A tryptophan on one of the target's strands anchors the site considered here, with hydrophobic neighbours and a lysine close by. The target is a dTDP-4-dehydrorhamnose 3,5-epimerase-like protein from Pseudomonadota, and the binder is a three-helix minibinder of 67 residues. Nothing here is measured: all structures and effects on binding come from computation.

Target sequence: MVWRNSYLPTERFAYQVPQYADPRGVFVEMLKTPDCGQFSCFTAHPGITRGGHYHHTKTEKFLVIKGQALFRFRHLLTDERVELRTSGDKPQVVDTIPGWAHDITNVGTDEMVVVLWANEVFDREKPDTVGCGV

Starting binder: SRERLLRRYRRERRSARAFAAYLRDVIRRKRRGEPLSEAERIASPEALELFLADMEEHIAELERILQ

This is the structural model for those sequences.
């Protein structure tokens, strides 16, 4: 990012990125290209659940950097279920893999902030995100 | 096919390397007191180093696959 702005004055080293706000919180796409996957950040208010879907090929890595999170997973073929808790105070990288429905819930009393990397970008014409209960 | 799978792994390696480079830059900026986004300020240096280590391990796995 910095190299794209090498000719700007120092007070202009930042630029706006796409952000999407709704009652659940804010989602920010930090970097998105067809070839390089996606870096993003999102927030969630206390009690809010994000996700509730699975992917056919996409994998994601999540890091909760603030707040208290409950991840839930359900294997689509075996119905095996897994829960995992993480927080900004005890950070863990959480992998999601194809074939598991997953969601994440803010189980704390403060805003939850999460950074994620996905190995593939979202393709609106051939989406690999399928809504599915966990 | 094997060729399609290798192309997918190479793309993933490129993405993982880009993200690792981003994480290294954020860690460097935090250490030097340089400008940070809100999410970058919230993330502890320890959390960022953990993510970077995980990405570096992921990259190493992809490199072994692509050998």
């Amino acid at each position: 990012m910095v190299w794209r702005n090498s000719y700007l004055p120092t007070e202009r080293f930042a630029y706006q990125v796409p952000q999407y706000a709704d009652p659940r919180g804010v989602f920010v796409e930090m970097l998105k290209t067809p070839d390089c996957g996606q870096f993003s950040c999102f927030t969630a208010h206390p009690g809010i659940t994000r996700g509730g879907h699975y992917h056919h090929t996409k994998t994601e890595k999540f890091l909760v950097i603030k707040g208290q999170a409950l991840f839930r997973f359900r294997h689509l073929l075996t119905d095996e279920r897994v829960e995992l808790r993480t927080s900004g105070d005890k950070p863990q990288v959480v992998d999601t893999i194809p074939g598991w429905a997953h969601d994440i819930t803010n189980v704390g009393t403060d805003e939850m902030v999460v950074v994620l990397w996905a190995n593939e970008v979202f393709d609106r014409e051939k989406p690999d995100t399928v809504g599915c209960g966990v | 096919s094997r060729e399609r799978l290798l192309r997918r792994y190479r793309r993933e390696r490129r993405s993982a390397r880009a993200f690792a480079a981003y994480l290294r830059d954020v860690i460097r900026r935090k250490r030097r007191g340089e400008p940070l986004s809100e999410a970058e300020r919230i993330a502890s240096p320890e959390a960022l180093e953990l993510f970077l280590a995980d990405m570096e391990e992921h990259i190493a796995e992809l490199e072994r696959i692509l050998q």

That tryptophan is W117. The binder's helix 1 meets it and the target's F39, helix 2 lies against the target's C41 and I65, and helix 3 runs across the target's P91, V93 and K61. Each step makes one substitution in the parent, the best binder so far, and is compared with it.

## Step 1: L5→M

Problem: Does L5→M tend to improve or spoil predicted binding?

Solution: It tends to improve it, and M5 is carried forward. Neither leucine nor methionine at this early position in helix 1 makes steady contact with the target, so the contacts do not explain the gain.

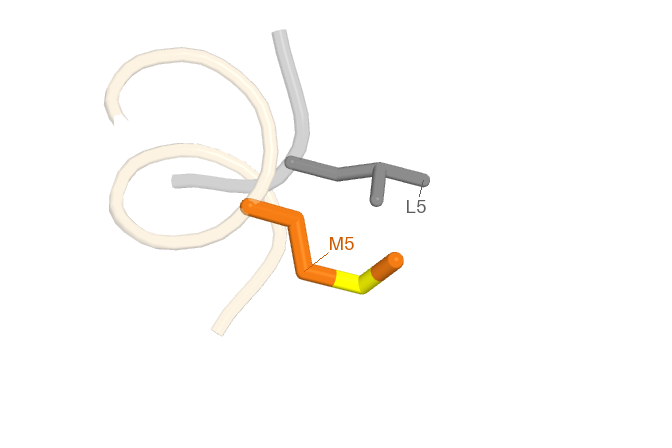
L5→M has no target residue near enough to draw; close-ups show the old side chain in gray, the new in orange and target residues in blue. The close-ups each come from a single predicted structure, whose polar contacts are dashed; the discussion ignores those that don't recur across predictions.

## Step 2: E12→A

Problem: Should E12→A be considered a predicted gain-of-binding variant?

Solution: No, it is predicted to lose binding, and E12 stays. The glutamate in helix 1 packs against the target's N119, which alanine only grazes. New contacts elsewhere, including a hydrogen bond from binder R8 to target T57, do not compensate. Alanine probably lacks the reach and polarity to suit this asparagine.

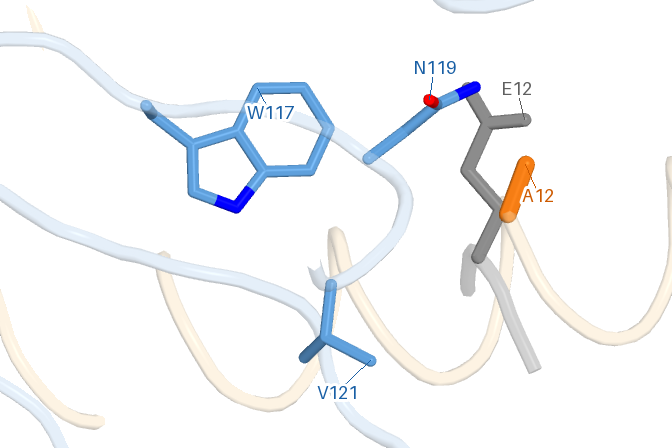
E12→A beside the target's W117, N119 and V121.

## Step 3: H58→T

Problem: How does computed binding shift, if at all, with H58→T?

Solution: It shifts far downward, so H58 stays. This helix 3 histidine rests against the target's K61 and W117, whereas threonine offers only a hydrogen bond to K61. The binder moves, and its I42 leaves the target's K66. A short, branched side chain apparently cannot replace a ring that covers both partners.

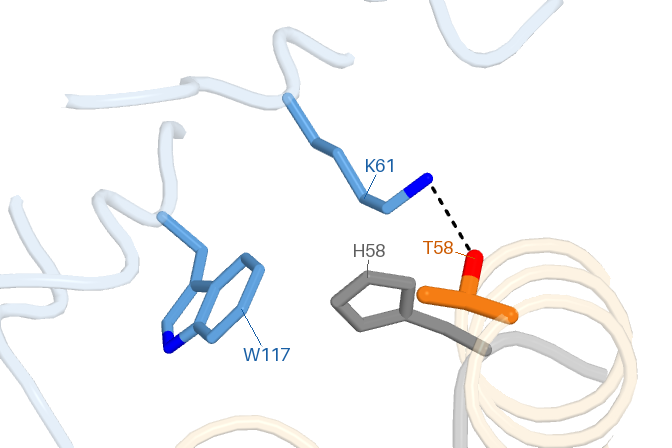
H58→T with the target's K61 and W117.

## Step 4: D54→E

Problem: Predict the consequence of D54→E for target engagement.

Solution: Weaker engagement is expected, and the parent stands. Both acids in helix 3 form a salt bridge with the target's K61, touch its V93 and lie near its like-charged D95. Glutamate even adds packing against K61. The contacts give no clear reason for the loss, though the extra length may fit poorly.

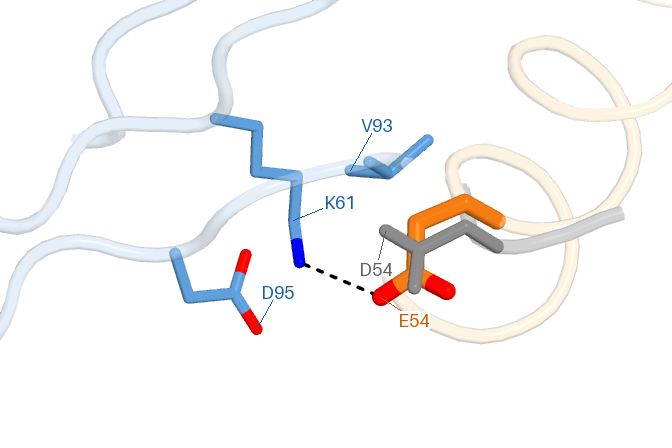
D54→E among the target's K61, V93 and D95.

## Step 5: A47→G

Problem: Is A47→G tolerated without loss of predicted affinity?

Solution: Yes, predicted affinity is about unchanged, and the parent is kept. Alanine in helix 3 sits against the target's P91, while glycine merely brushes P91 and L63. Elsewhere, binder D54 gains packing on target K61, and binder R14 loses a salt bridge to target D35. The methyl group seems to contribute little.

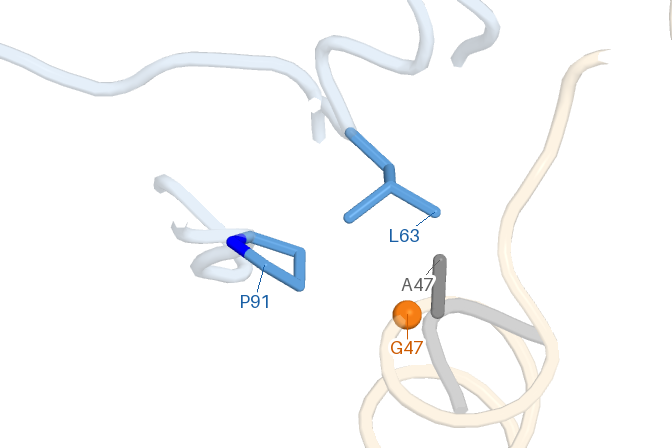
A47→G near the target's L63 and P91.

## Step 6: D25→S

Problem: Is D25→S expected to improve or spoil binding?

Solution: It seems to do neither in the model, so D25 remains. Neither side chain at this helix 1 position holds a contact with the target, which fits the indifference to removing a charge.

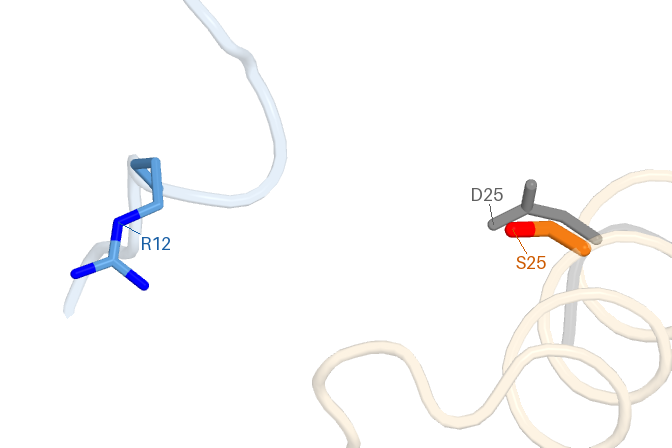
D25→S with the target's R12.

## Step 7: H58→L

Problem: Does H58→L count as a gain-of-binding variant in the model?

Solution: No, modelled binding falls, and histidine is retained. Leucine preserves the packing on the target's W117 but gives up K61. Taken with the larger loss for threonine, this suggests that covering the tryptophan matters, and that a flat, polar ring reaching the lysine too does better still.

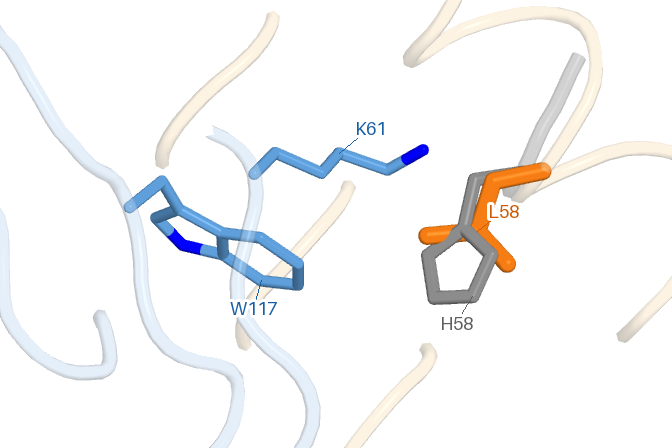
H58→L alongside the target's K61 and W117.

## Step 8: A39→V

Problem: Which way, if any, does predicted binding move with A39→V?

Solution: It moves far upward, and V39 joins M5 in the parent. Alanine in helix 2 scarcely reaches the target's C41 and I65, while valine packs against C41. Binder S15 also settles against target C36. The two added methyl groups probably fill a gap over a nonpolar part of the strands.

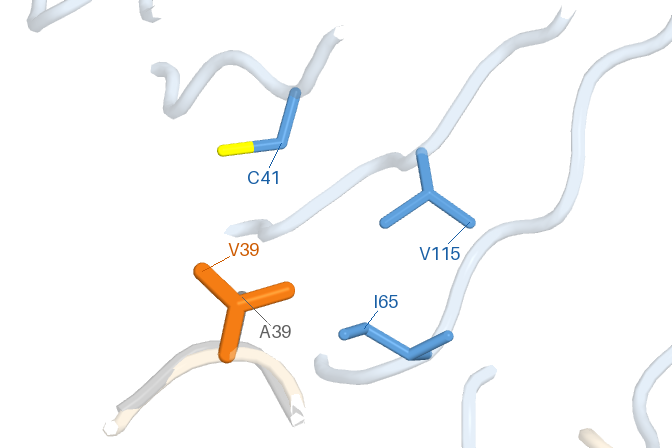
A39→V with the target's C41, I65 and V115.

## Step 9: D54→S

Problem: What should we expect of target engagement after D54→S?

Solution: Probably no change, by this prediction, and D54 is kept. Serine trades the salt bridge with the target's K61 for a hydrogen bond, still touches V93, and removes the like charge near D95. Lost attraction and relieved repulsion may cancel. With glutamate faring worse, a short polar side chain seems more important than charge.

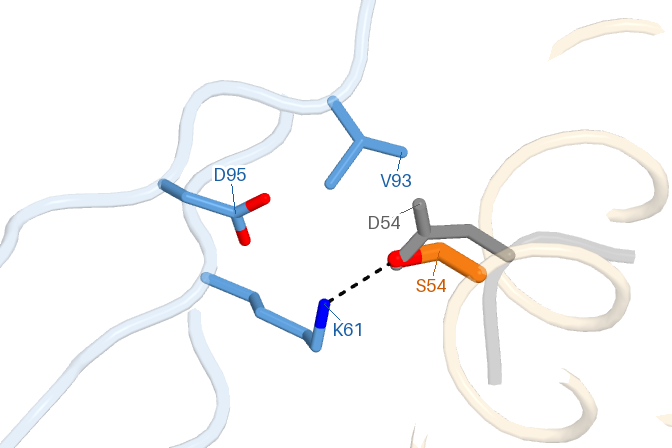
D54→S beside the target's K61, V93 and D95.

## Step 10: L50→I

Problem: Can the binder take L50→I without losing computed affinity?

Solution: Yes, computed affinity holds about level, and the parent stays. Both isomers pack from helix 3 onto the target's P91, which appears to accept either branching pattern.

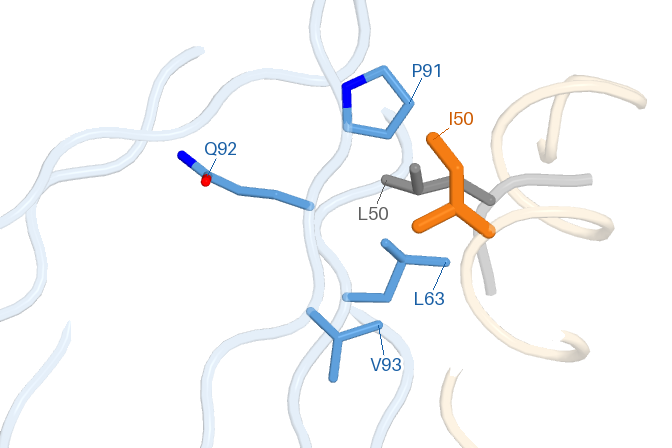
L50→I near the target's L63, P91, Q92 and V93.

## Step 11: M55→R

Problem: Does M55→R help or harm modelled binding?

Solution: It harms it greatly in the model, and M55 stays. Methionine in helix 3 lies against the target's K61 and W117. With arginine, the binder cannot be placed reliably, so its contacts are unknown. One plausible cause is a positive charge forced into a packed spot beside a lysine.

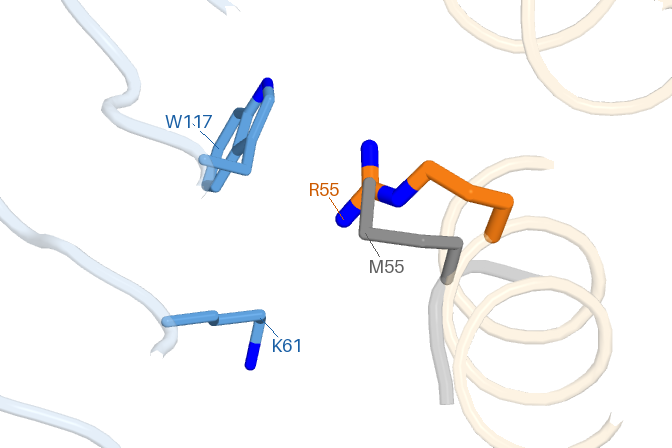
M55→R with the target's K61 and W117.

## Step 12: A47→F

Problem: Would A47→F be predicted to gain binding?

Solution: No, a large loss is predicted, and A47 remains. Where alanine meets only the target's P91, phenylalanine also reaches L63, I65 and G88. But the binder is displaced: helix 1 finds new contacts, while binder S15 loses its hydrogen bond to target W117 and binder I42 leaves target K66. Since glycine is tolerated, the ring is probably too bulky. More contact at one position need not improve the whole interface.

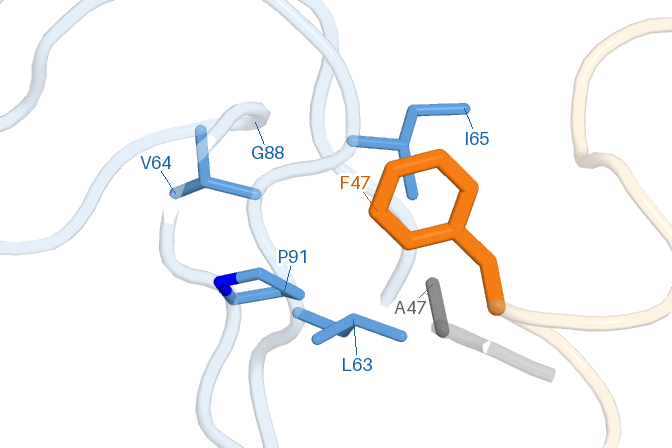
A47→F among the target's L63, I65, G88 and P91.

## Step 13: F51→Y

Problem: How, if at all, does F51→Y shift predicted binding?

Solution: It hardly shifts, and F51 is retained. Both rings pack from helix 3 against the target's K61, L63, V93 and V115. Tyrosine adds hydrogen bonds to the backbone of K61 and W117, and the binder repositions. Those bonds may only repay the cost of burying a hydroxyl.

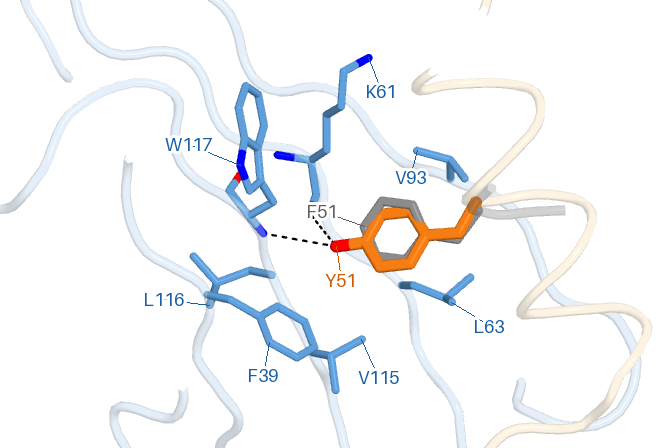
F51→Y with target residues including K61, L63, V93, V115 and W117.

## Step 14: F19→S

Problem: Predict what F19→S does to target engagement.

Solution: Engagement is predicted to weaken, so F19 stays. This helix 1 ring lies against the target's F39 and W117. Serine still touches both and hydrogen-bonds to W117, but the binder shifts. Its L23 and F51 move onto target F39, while its S15 loses the bond to W117 and its M55 leaves target K61. A small polar group probably covers this aromatic patch poorly.

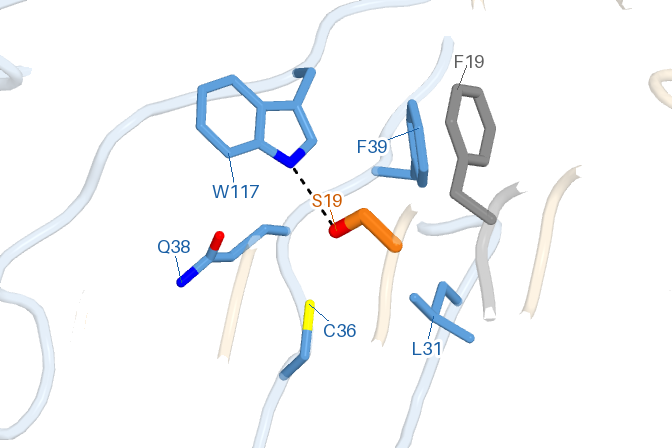
F19→S near the target's C36, F39 and W117.

## Step 15: R8→W

Problem: Is predicted affinity preserved with R8→W?

Solution: No, predicted affinity drops, and R8 is kept. In the parent, this helix 1 arginine only skims the target's T57 and E120, and tryptophan just grazes E120. Such faint contacts explain little, although a positive charge may help near that glutamate, its salt-bridge partner in the starting design.

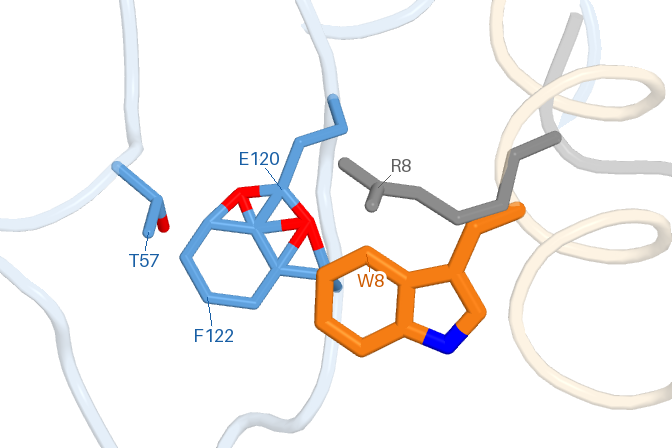
R8→W with the target's T57, E120 and F122.

## Step 16: E12→M

Problem: Does E12→M tend to improve or spoil computed binding?

Solution: It tends to spoil it, and the parent stands. Here glutamate packs on the target's W117 and N119 and hydrogen-bonds to N119. Methionine retains only the packing on N119, and binder S15 loses its bond to W117. As both alanine and methionine fall short, the position seems to need a polar tip as well as length.

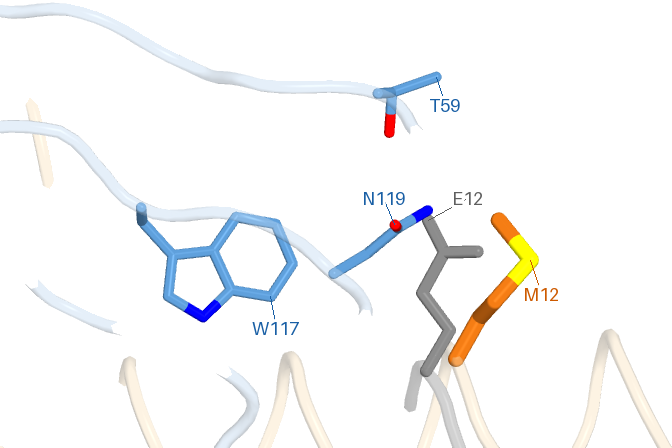
E12→M beside the target's T59, W117 and N119.

## Step 17: E56→R

Problem: Should E56→R be classed as gaining binding in the model?

Solution: No, it is predicted to be neutral, and E56 remains. Neither residue at this helix 3 position steadily touches the target. Arginine is thus tolerated right next to position 55, probably because a helix turns consecutive side chains in different directions.

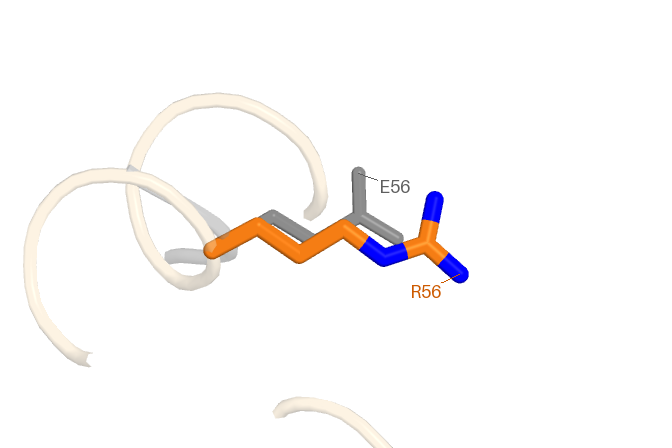
E56→R, with no target residue close enough to show.

## Step 18: E61→R

Problem: Does modelled binding rise, fall or hold with E61→R?

Solution: It holds about steady, and the parent is unchanged. The binder's E61, late in helix 3, has no lasting target contact. Arginine brings a like charge near the target's K61 and the binder moves, but any repulsion at this edge seems mild.

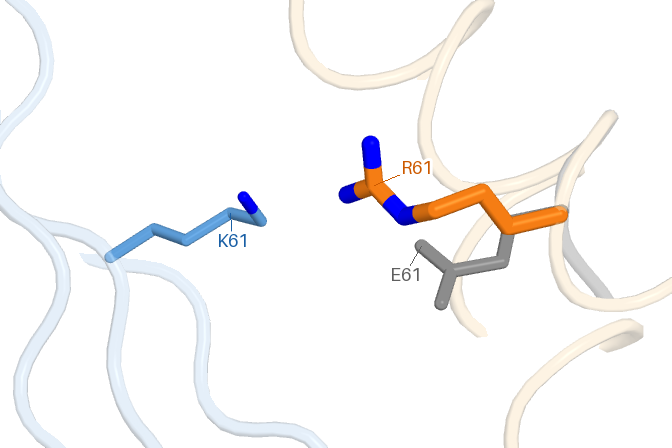
The binder's E61→R near the target's K61.

## Step 19: R32→Y

Problem: What consequence is expected from R32→Y for target engagement?

Solution: Probably none, by the model's account, and R32 stays. Neither side chain at the end of helix 1 engages the target steadily. Binder E12 loses its hydrogen bond to target N119, and binder S15 its contacts with target C36 and G37, without evident cost.

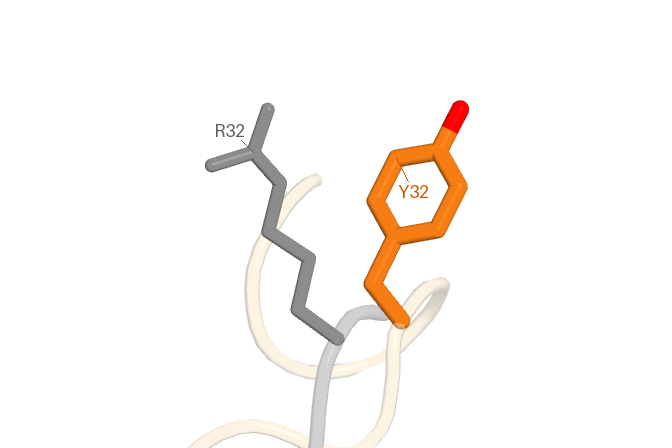
R32→Y, with no target residue within drawing range.

## What the target wants

The best design is L5→M/A39→V, predicted to bind far better than the start and modelled with a confident interface.

Final binder: SRERMLRRYRRERRSARAFAAYLRDVIRRKRRGEPLSEVERIASPEALELFLADMEEHIAELERILQ

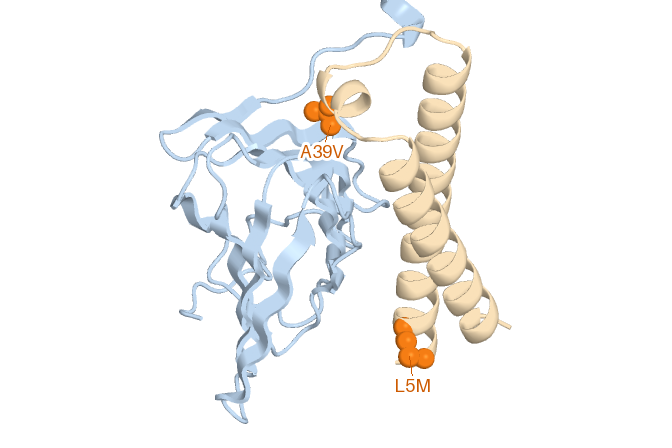
The final complex, with the target in pale blue, the binder in pale orange and the L5→M/A39→V side chains as orange spheres.

The predictions favor close packing around the target's W117 and K61. On the binder, that means phenylalanine at 19, against W117 and F39, and methionine at 55 and histidine at 58, each spanning W117 and K61. Position 51 takes phenylalanine or tyrosine over the target's L63, V93 and V115. Valine at 39, against the target's C41, gives the largest predicted gain, while methionine at 5 helps for reasons the contacts do not reveal.

Around this core, the predictions favor glutamate at 12 facing the target's N119, arginine at 8, a short polar residue at 54, a small one at 47, and leucine or isoleucine at 50. Binder positions 25, 32, 56 and 61 tolerate the substitutions tried. Above all, the predictions argue against bulk at 47, arginine at 55 and threonine at 58, and also against serine at 19, leucine at 58, tryptophan at 8, a longer acid at 54 and a nonpolar residue at 12.